Sequence edits in a minibinder against an aminotransferase domain

The target is an aminotransferase class I/classII large domain-containing protein from Mesangiospermae.

Target sequence: MDETIKFYKENTDIIVDTFKSLGFDVYGGRNAPYVWVHFPGRSSWDVFAEILEKAHVVTTPGSGFGPAGEGFVRVSAFGHRANIKEAAKRIKQLYR

Starting binder sequence: MKKLEILEIAFKLVKEGKALVIDPQPGSPDSDEIVYDEETNTARVSVIYPNGNYFRLDVPLDDD

Modelled complex:
């Protein structure tokens, strides 16, 4: 197995496991290393701002990809593992 | 207006090395910037990390 493929899958697993452990619905990872997290009843922009202000973590508001993305934020497996691990810790503290 | 304030916070935190970007974008901007595109009423924030990776976000400003 290619180490590059294994590396991105491990990043994806960290992201997915983090948000699933907090009770969020998580989608993606099939066609690209992008993970979509659903925040029911909340706007994508408000969630983006909350995660940024309270955890100092930058995601992407899903509403930027059209109306179907409203209520979601996107995270990718392209980030450095250390950043993803620290962000996961902060996100767990934020939504505990 | 709220969106612009949040973008300025993002810019500052990433520039200071305090924010973690977990949705990095491909490509590279020439410099750190906040740029307003009048044609689309869109703000673009670009910040280059110390190690050469970057963050970019496009935000439509309608109804701020």
């Amino acid at each position: 197995m290619d180490e590059t493929i294994k590396f991105y899958k491990e990043n994806t697993d960290i992201i997915v496991d983090t948000f699933k452990s907090l009770g969020f619905d998580v989608y993606g990872g099939r066609n690209a290393p992008y993970v979509w997290v659903h925040f029911p009843g909340r706007s994508s922009w408000d969630v983006f701002a909350e995660i940024l202000e309270k955890a100092h973590v930058v995601t992407t508001p899903g509403s930027g990809f059209g109306p179907a993305g409203e209520g979601f934020v996107r995270v990718s497996a392209f980030g450095h593992r250390a950043n993803i691990k620290e962000a996961a810790k902060r996100i767990k503290q934020l939504y505990r | 207006m709220k969106k612009l304030e949040i973008l300025e916070i993002a810019f500052k935190l990433v520039k200071e090395g305090k924010a973690l970007v977990i949705d990095p974008q491909p490509g590279s901007p020439d410099s750190d910037e906040i740029v307003y595109d009048e044609e689309t009423n869109t703000a673009r924030v670009s910040v280059i990390y110390p190690n050469g990776n970057y963050f970019r976000l496009d935000v439509p400003l309608d109804d701020d």

All structures and binding effects described here are computed predictions, not measurements.

1. Problem: The starting binder is the first baseline. Is there any binding penalty from its edit A19→Q? Solution: Yes, a penalty is predicted. Binder A19 sits in a loop and only grazes target H56 and V58. The mutant cannot be placed reliably on the target, so one can only infer that the longer, polar glutamine fits poorly here.

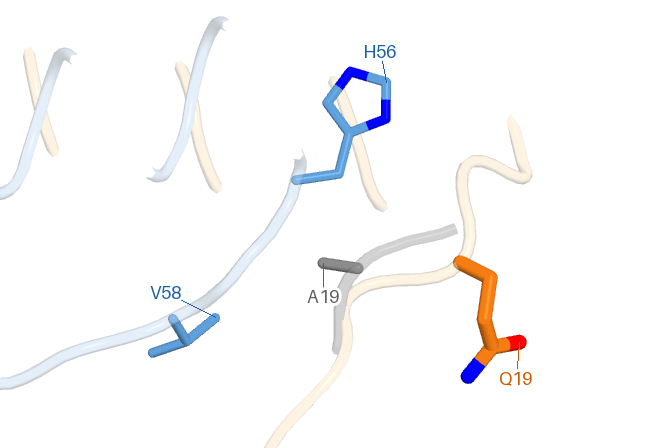
A19→Q beside target H56 and V58, with the old side chain gray, the new one orange and target residues blue. Dashes in these pictures mark polar contacts in a single prediction; only those that persist from model to model count as bonds in the text.

2. Problem: Is K3→W an upgrade over the baseline? Solution: No, it is a predicted downgrade. In the binder's first helix, K3 rests against target W45. A second tryptophan might seem a natural stacking partner, but no dependable pose emerges. The rigid ring may be harder to accommodate than flexible lysine.

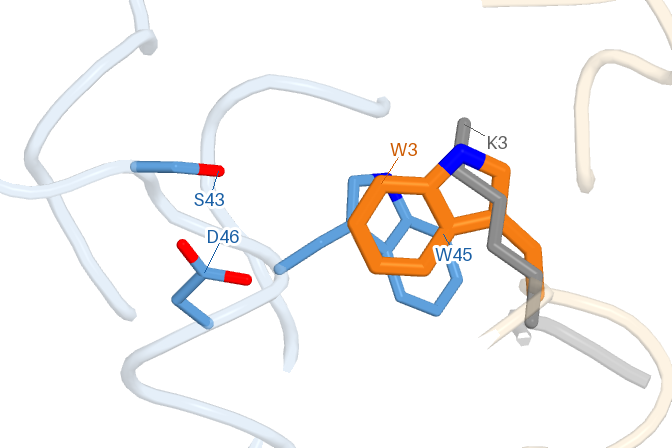
K3→W with target S43, W45 and D46.

3. Problem: In which direction does I6→N push binding? Solution: Downward, in the prediction. Binder I6, on the same helix, lies against target W45, F48 and A49. The mutant's placement is uncertain, but a polar amide is probably a poor substitute for isoleucine on this hydrophobic patch.

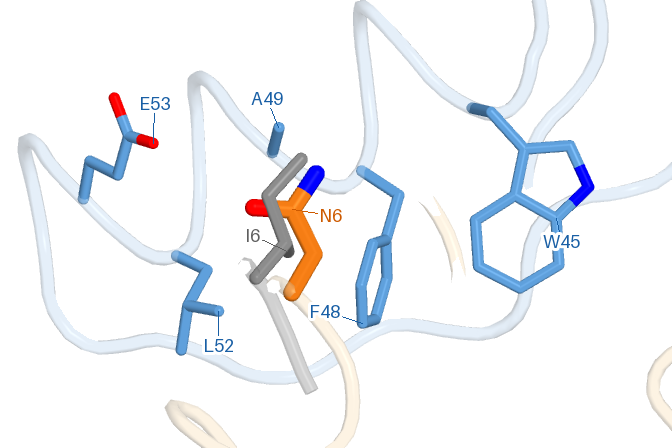
I6→N with target W45, F48, A49, L52 and E53.

4. Problem: What is the impact of L7→I and A10→L on binding strength? Solution: Predicted strength increases, and this mutant becomes the baseline. In the binder helix, position 7 eases away from target W45, while L10 keeps alanine's contact with target L52 and also reaches V58. Binder F55 gains packing against target F48 and T60. Leucine plausibly fills hydrophobic space that alanine leaves open, though neither edit is tested alone.

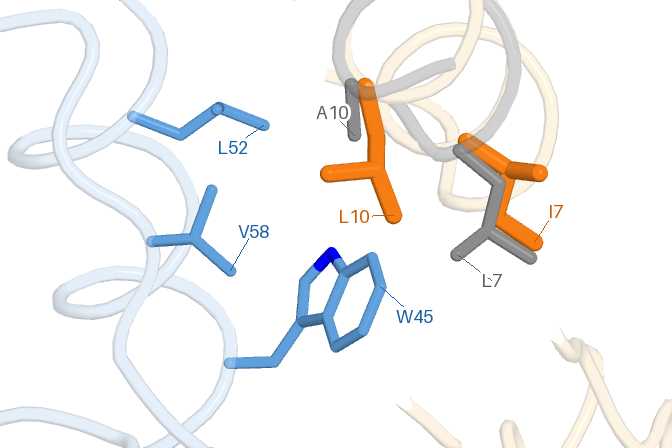
A10→L and L7→I with target W45, L52 and V58.

5. Problem: Would you keep or drop the mutant with I6→Y, L13→I and L20→R? Solution: Drop it; predicted binding suffers greatly. In the baseline, binder I6 covers the target's W45 patch and L13 meets target H56. Binder loop residue L20 makes backbone hydrogen bonds with target H56 and V58 and nestles against V57, N83, E86, A87 and R90. Arginine may be unwelcome beside R90, but three edits and no reliable pose leave the cause open.

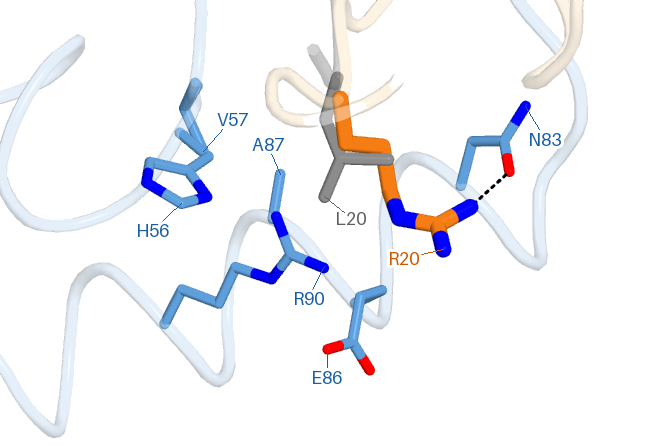
L20→R with target H56, V57, N83, E86, A87 and R90.

6. Problem: Does L57→M carry a binding penalty? Solution: None is predicted, and no bonus either. On the binder's third strand, methionine touches the same target residues as leucine: W45, F48 and P61. The two similarly sized hydrophobic side chains appear interchangeable here. The baseline is unchanged.

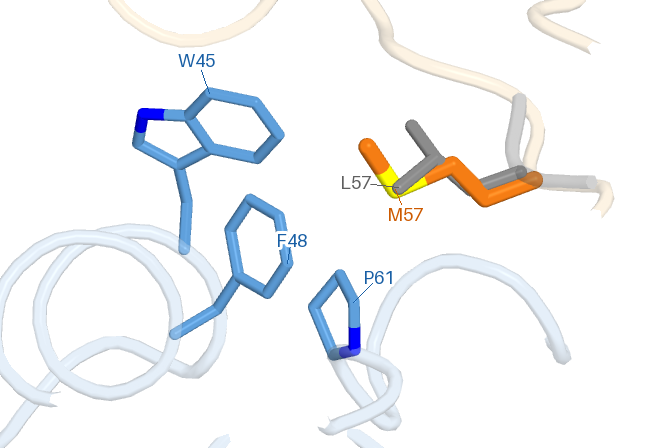
L57→M with target W45, F48 and P61.

7. Problem: Do K3→L, Y49→V and L57→H together upgrade the baseline? Solution: No, they are a large predicted downgrade. Beforehand, binder K3 leans on target W45, Y49 on the binder's second strand brushes target V58, and binder L57 covers target W45, F48 and P61. No trustworthy complex is found for the mutant. Histidine may be too polar for that patch, although the other edits could share the blame.

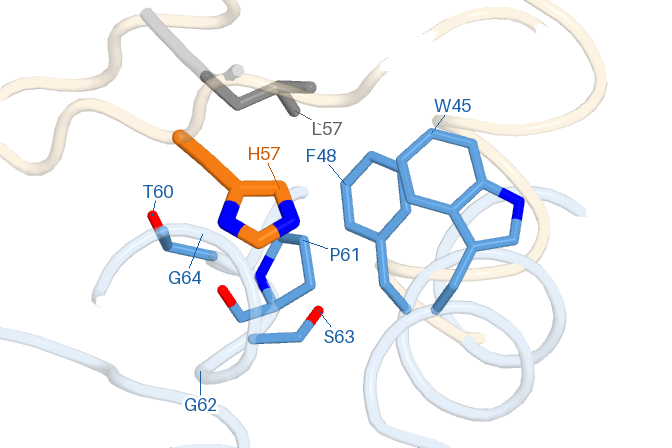
L57→H, overlaid on the baseline pose, near target W45, F48, T60 and P61.

8. Problem: Which way do V21→I, L57→M and P60→D push binding? Solution: Upward, by prediction, and all three enter the baseline. Binder loop position 21 trades packing on target V58 for light contact with V58 and N83. Binder M57 keeps leucine's partners, and position 60 has no stable target contact before or after. Elsewhere, binder I6 and I9 gain contact with target E53, while binder D23 and F55 lose target T59 and F48, respectively. These mixed shifts do not single out a cause.

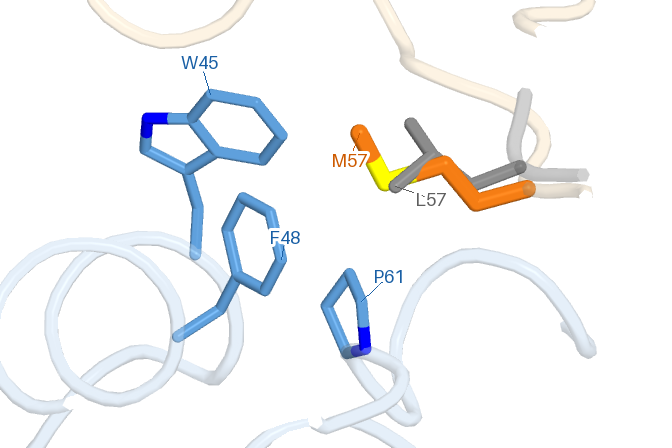
L57→M beside target W45, F48 and P61.

9. Problem: How do L20→V and I21→V affect binding strength? Solution: Modelled strength is essentially unaffected, so the baseline stands. Binder V20 retains the backbone hydrogen bonds to target H56 and V58, but its packing shrinks to N83. Binder V21 settles back onto target V58, and binder K18 gains a backbone hydrogen bond to target R90. Either these gains offset the loss, or backbone pairing matters more than leucine's reach.

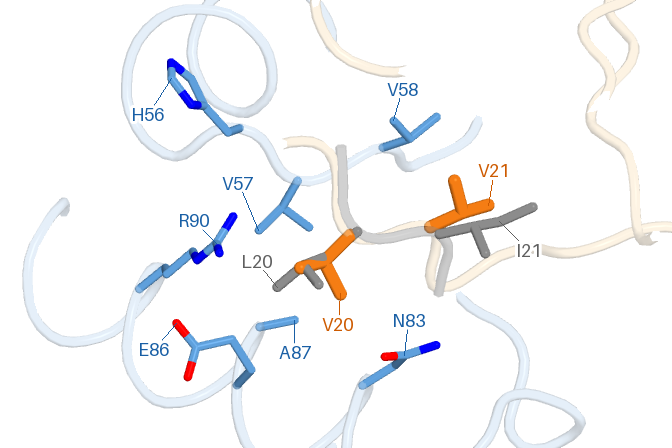
L20→V and I21→V with target H56, V57, V58, N83 and R90.

10. Problem: Would you keep or drop the combination of I6→L, I21→V and D23→T? Solution: Drop it; computed binding falls sharply, with no credible pose. In the baseline, binder I6 touches target W45, A49 and E53, and binder I21 makes only light contact. Binder loop residue D23 forms a hydrogen bond with target T60 and a salt bridge with R74. Neutral threonine cannot supply that bridge, a plausible cost, though the reshaped side chain at position 6 may also matter.

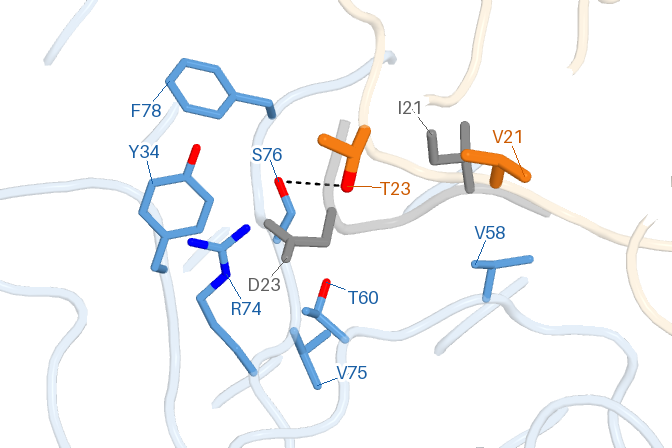
D23→T and I21→V with target V58, T60, R74, V75 and S76.

11. Problem: Any binding penalty from D23→P? Solution: Yes, a heavy one is predicted. Proline gives up aspartate's bonds to target T60 and R74 and merely skims V58 and S76. Neighbouring binder I22 loses its packing on target V57 and its backbone hydrogen bond with V58, and binder I6 loses target E53. Lacking both a charge and a backbone NH, rigid proline seems to remove a polar anchor and disturb the loop around it.

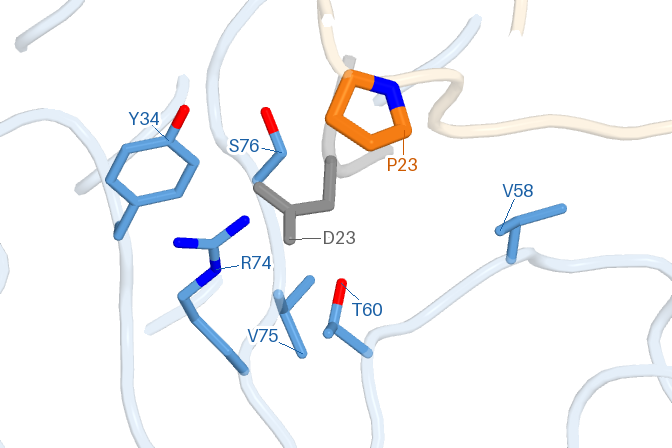
D23→P with target V58, T60, R74, V75 and S76.

12. Problem: Is the mutant with I9→V, L20→K and N53→M an upgrade? Solution: No, it is a steep downgrade in the prediction. In the baseline, binder helix residue I9 meets target E53, binder L20 lies against target V57 and the helix bearing R90, and binder strand residue N53 grazes target H80. The new contacts cannot be assigned. As in mutant 5, a positive charge at position 20 is a suspect, but again it comes with other edits.

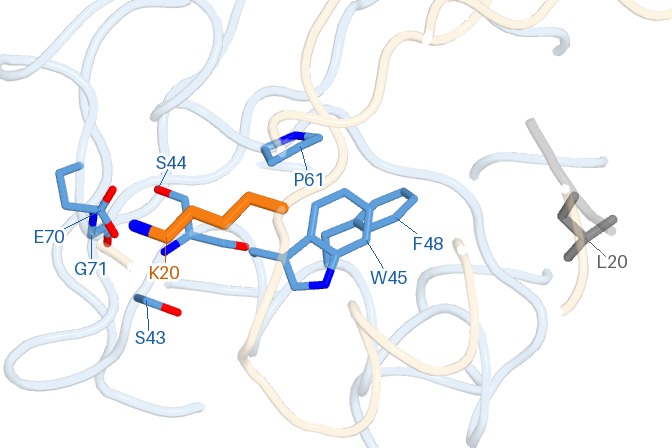
L20→K, overlaid on the baseline pose, with target residues including W45, F48, P61 and E70.

13. Problem: In which direction do K3→L and F55→R move binding? Solution: Far downward, as modelled. Binder K3 normally contacts target W45, while F55, on the binder's third strand, lies over target V58 and T60. The mutant has no well-defined bound position. Replacing an aromatic ring with a charge probably spoils nonpolar packing, but K3→L also appears in mutant 7 and cannot be cleared.

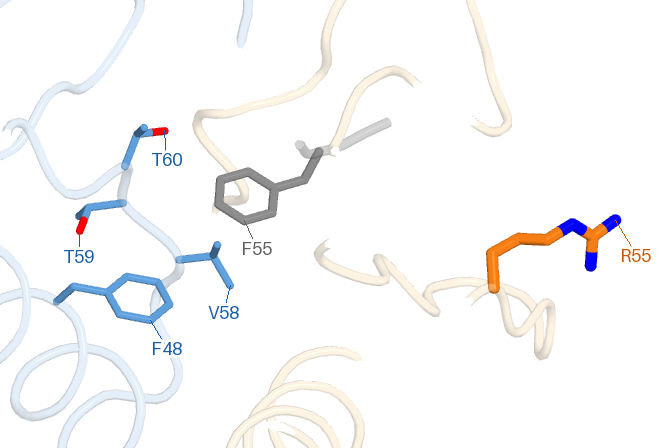
F55→R, overlaid on the baseline pose, with target F48, V58, T59 and T60.

14. Problem: What impact do I21→V and D58→I have on binding strength? Solution: Predicted strength stays about level, and neither edit is retained. Binder V21 sits more closely on target V58 than isoleucine does. Binder strand position 58 goes from no lasting contact to a glancing one with target G64. Both positions seem to tolerate these swaps.

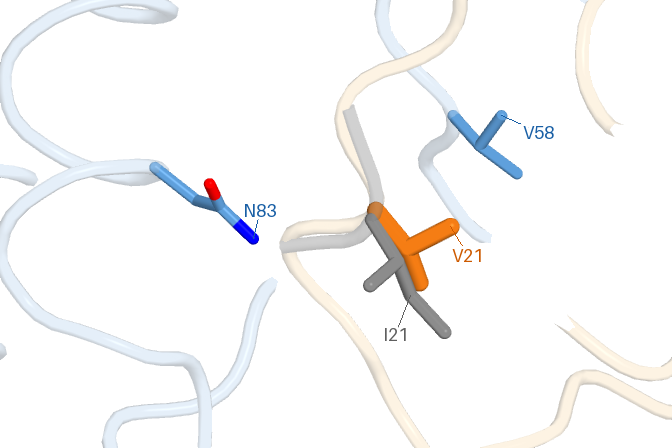
I21→V with target V58 and N83.

15. Problem: Should the mutant with I6→Y, A19→L and V59→A be kept or dropped? Solution: Dropped; binding is expected to suffer badly. Binder I6 and strand residue V59 both press on target W45, and binder A19 lies lightly against target H56 and V58. Bulkier residues at 6 and 19 might crowd the interface while alanine at 59 withdraws packing. With no convincing pose, these remain possibilities.

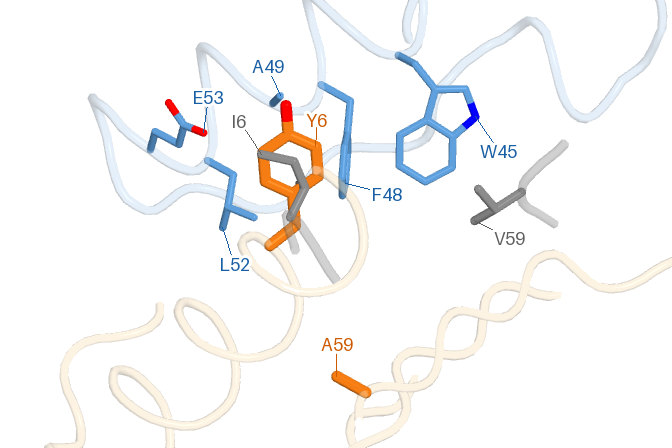
I6→Y and V59→A with target W45, F48, A49, L52 and E53.

16. Problem: Is there a binding penalty for Y49→D? Solution: None; it brings a large predicted bonus and joins the baseline. Binder Y49 makes only faint contact with target V58, and aspartate has no persistent target contact at all. The edit stands alone, so the gain belongs to it, but the contacts do not explain why. An indirect effect of less bulk or added negative charge is conceivable.

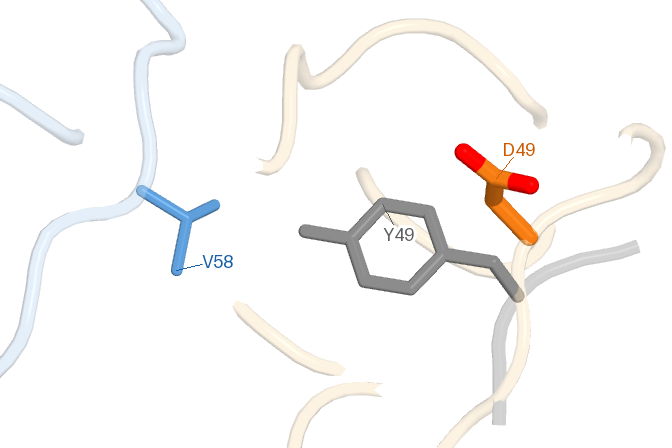
Y49→D with target V58.

17. Problem: Are L13→F, L20→V and Q25→A an upgrade over the baseline? Solution: No, they are a predicted sideways move and are not carried forward. Binder F13 touches target H56 as leucine does. Binder V20 keeps the backbone pairing and contacts with target V57, N83 and A87, but loses E86 and R90. Binder loop position 25 sheds a faint contact with target R74, while binder A19 closes in on target H56. Hydrophobic replacements at 13 and 20 appear acceptable in this combination.

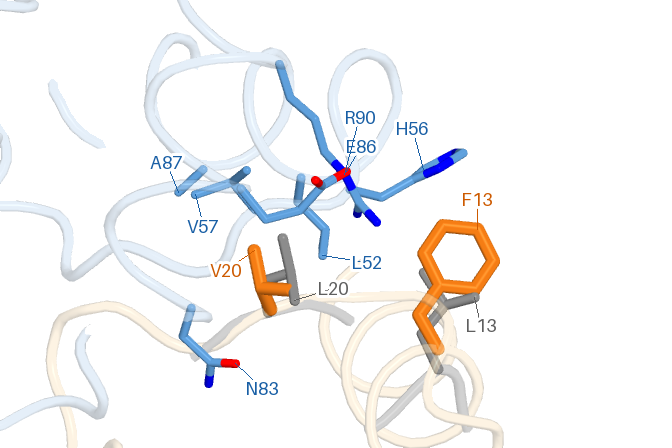
L20→V and L13→F with target L52, H56, V57, N83, A87 and R90.

18. Problem: Which way do I7→F, L10→D and P24→N push binding? Solution: Steeply downward, by prediction. In the baseline, binder I7 skims target W45, binder L10 covers target L52 and V58, and binder loop residue P24 rests on target F78 and G79. The mutant's binding mode is unresolved. Burying aspartate against leucine and valine is likely costly, though its share cannot be separated from the other edits.

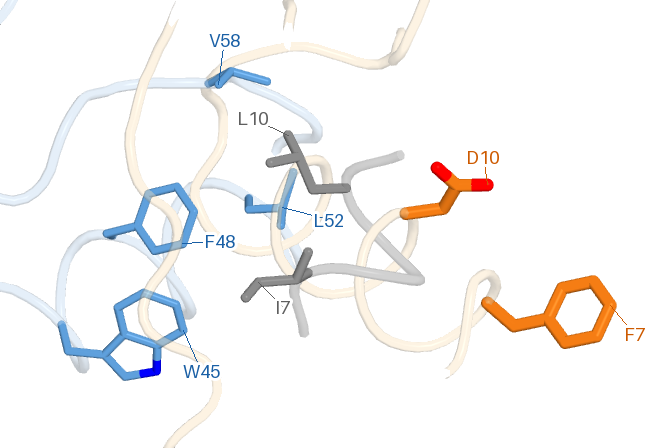
I7→F and L10→D, overlaid on the baseline pose, with target W45, F48, L52 and V58.

The best design overall is mutant 16, which carries L7→I, A10→L, V21→I, Y49→D, L57→M and P60→D. Its interface is modelled with confidence, and its predicted binding is far better than that of the starting binder.

Final binder sequence: MKKLEIIEILFKLVKEGKALIIDPQPGSPDSDEIVYDEETNTARVSVIDPNGNYFRMDVDLDDD

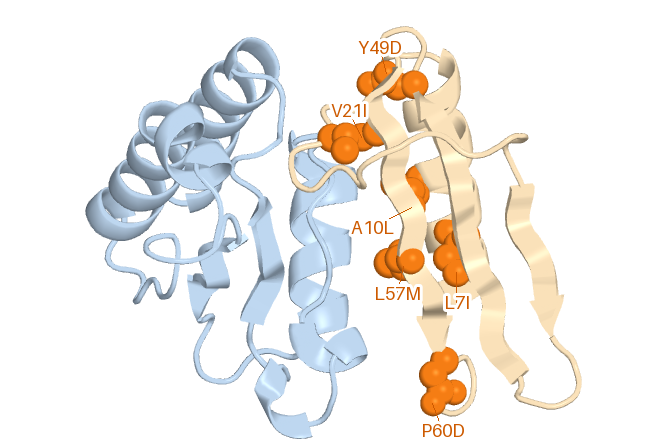
The whole final complex, with the target pale blue, the binder pale orange and side chains that differ from the start as orange spheres.

The predictions favor a binder loop that pairs with the target backbone: binder L20 with target H56 and V58, and binder I22 with target V58 and S76. Both also provide aliphatic packing, with valine tolerated at 20. Aspartate is favored at binder 23 to engage target T60 and R74. In the best design, binder P24 covers target F78 and G79, and binder N53 hydrogen-bonds to target H80.

They also favor hydrophobic cover for target W45, F48, A49, L52 and V58. The binder supplies it with isoleucine at 6, leucine at 10, phenylalanine at 55, leucine or methionine at 57 and valine at 59. At binder 49, aspartate is strongly preferred to tyrosine despite making no steady contact.

The binder edits most clearly disfavored are those tested alone: K3→W, I6→N, A19→Q and especially D23→P. Combined edits suggest, less firmly, also avoiding tyrosine at 6, histidine at 57 and charged side chains at 10, 20 and 55.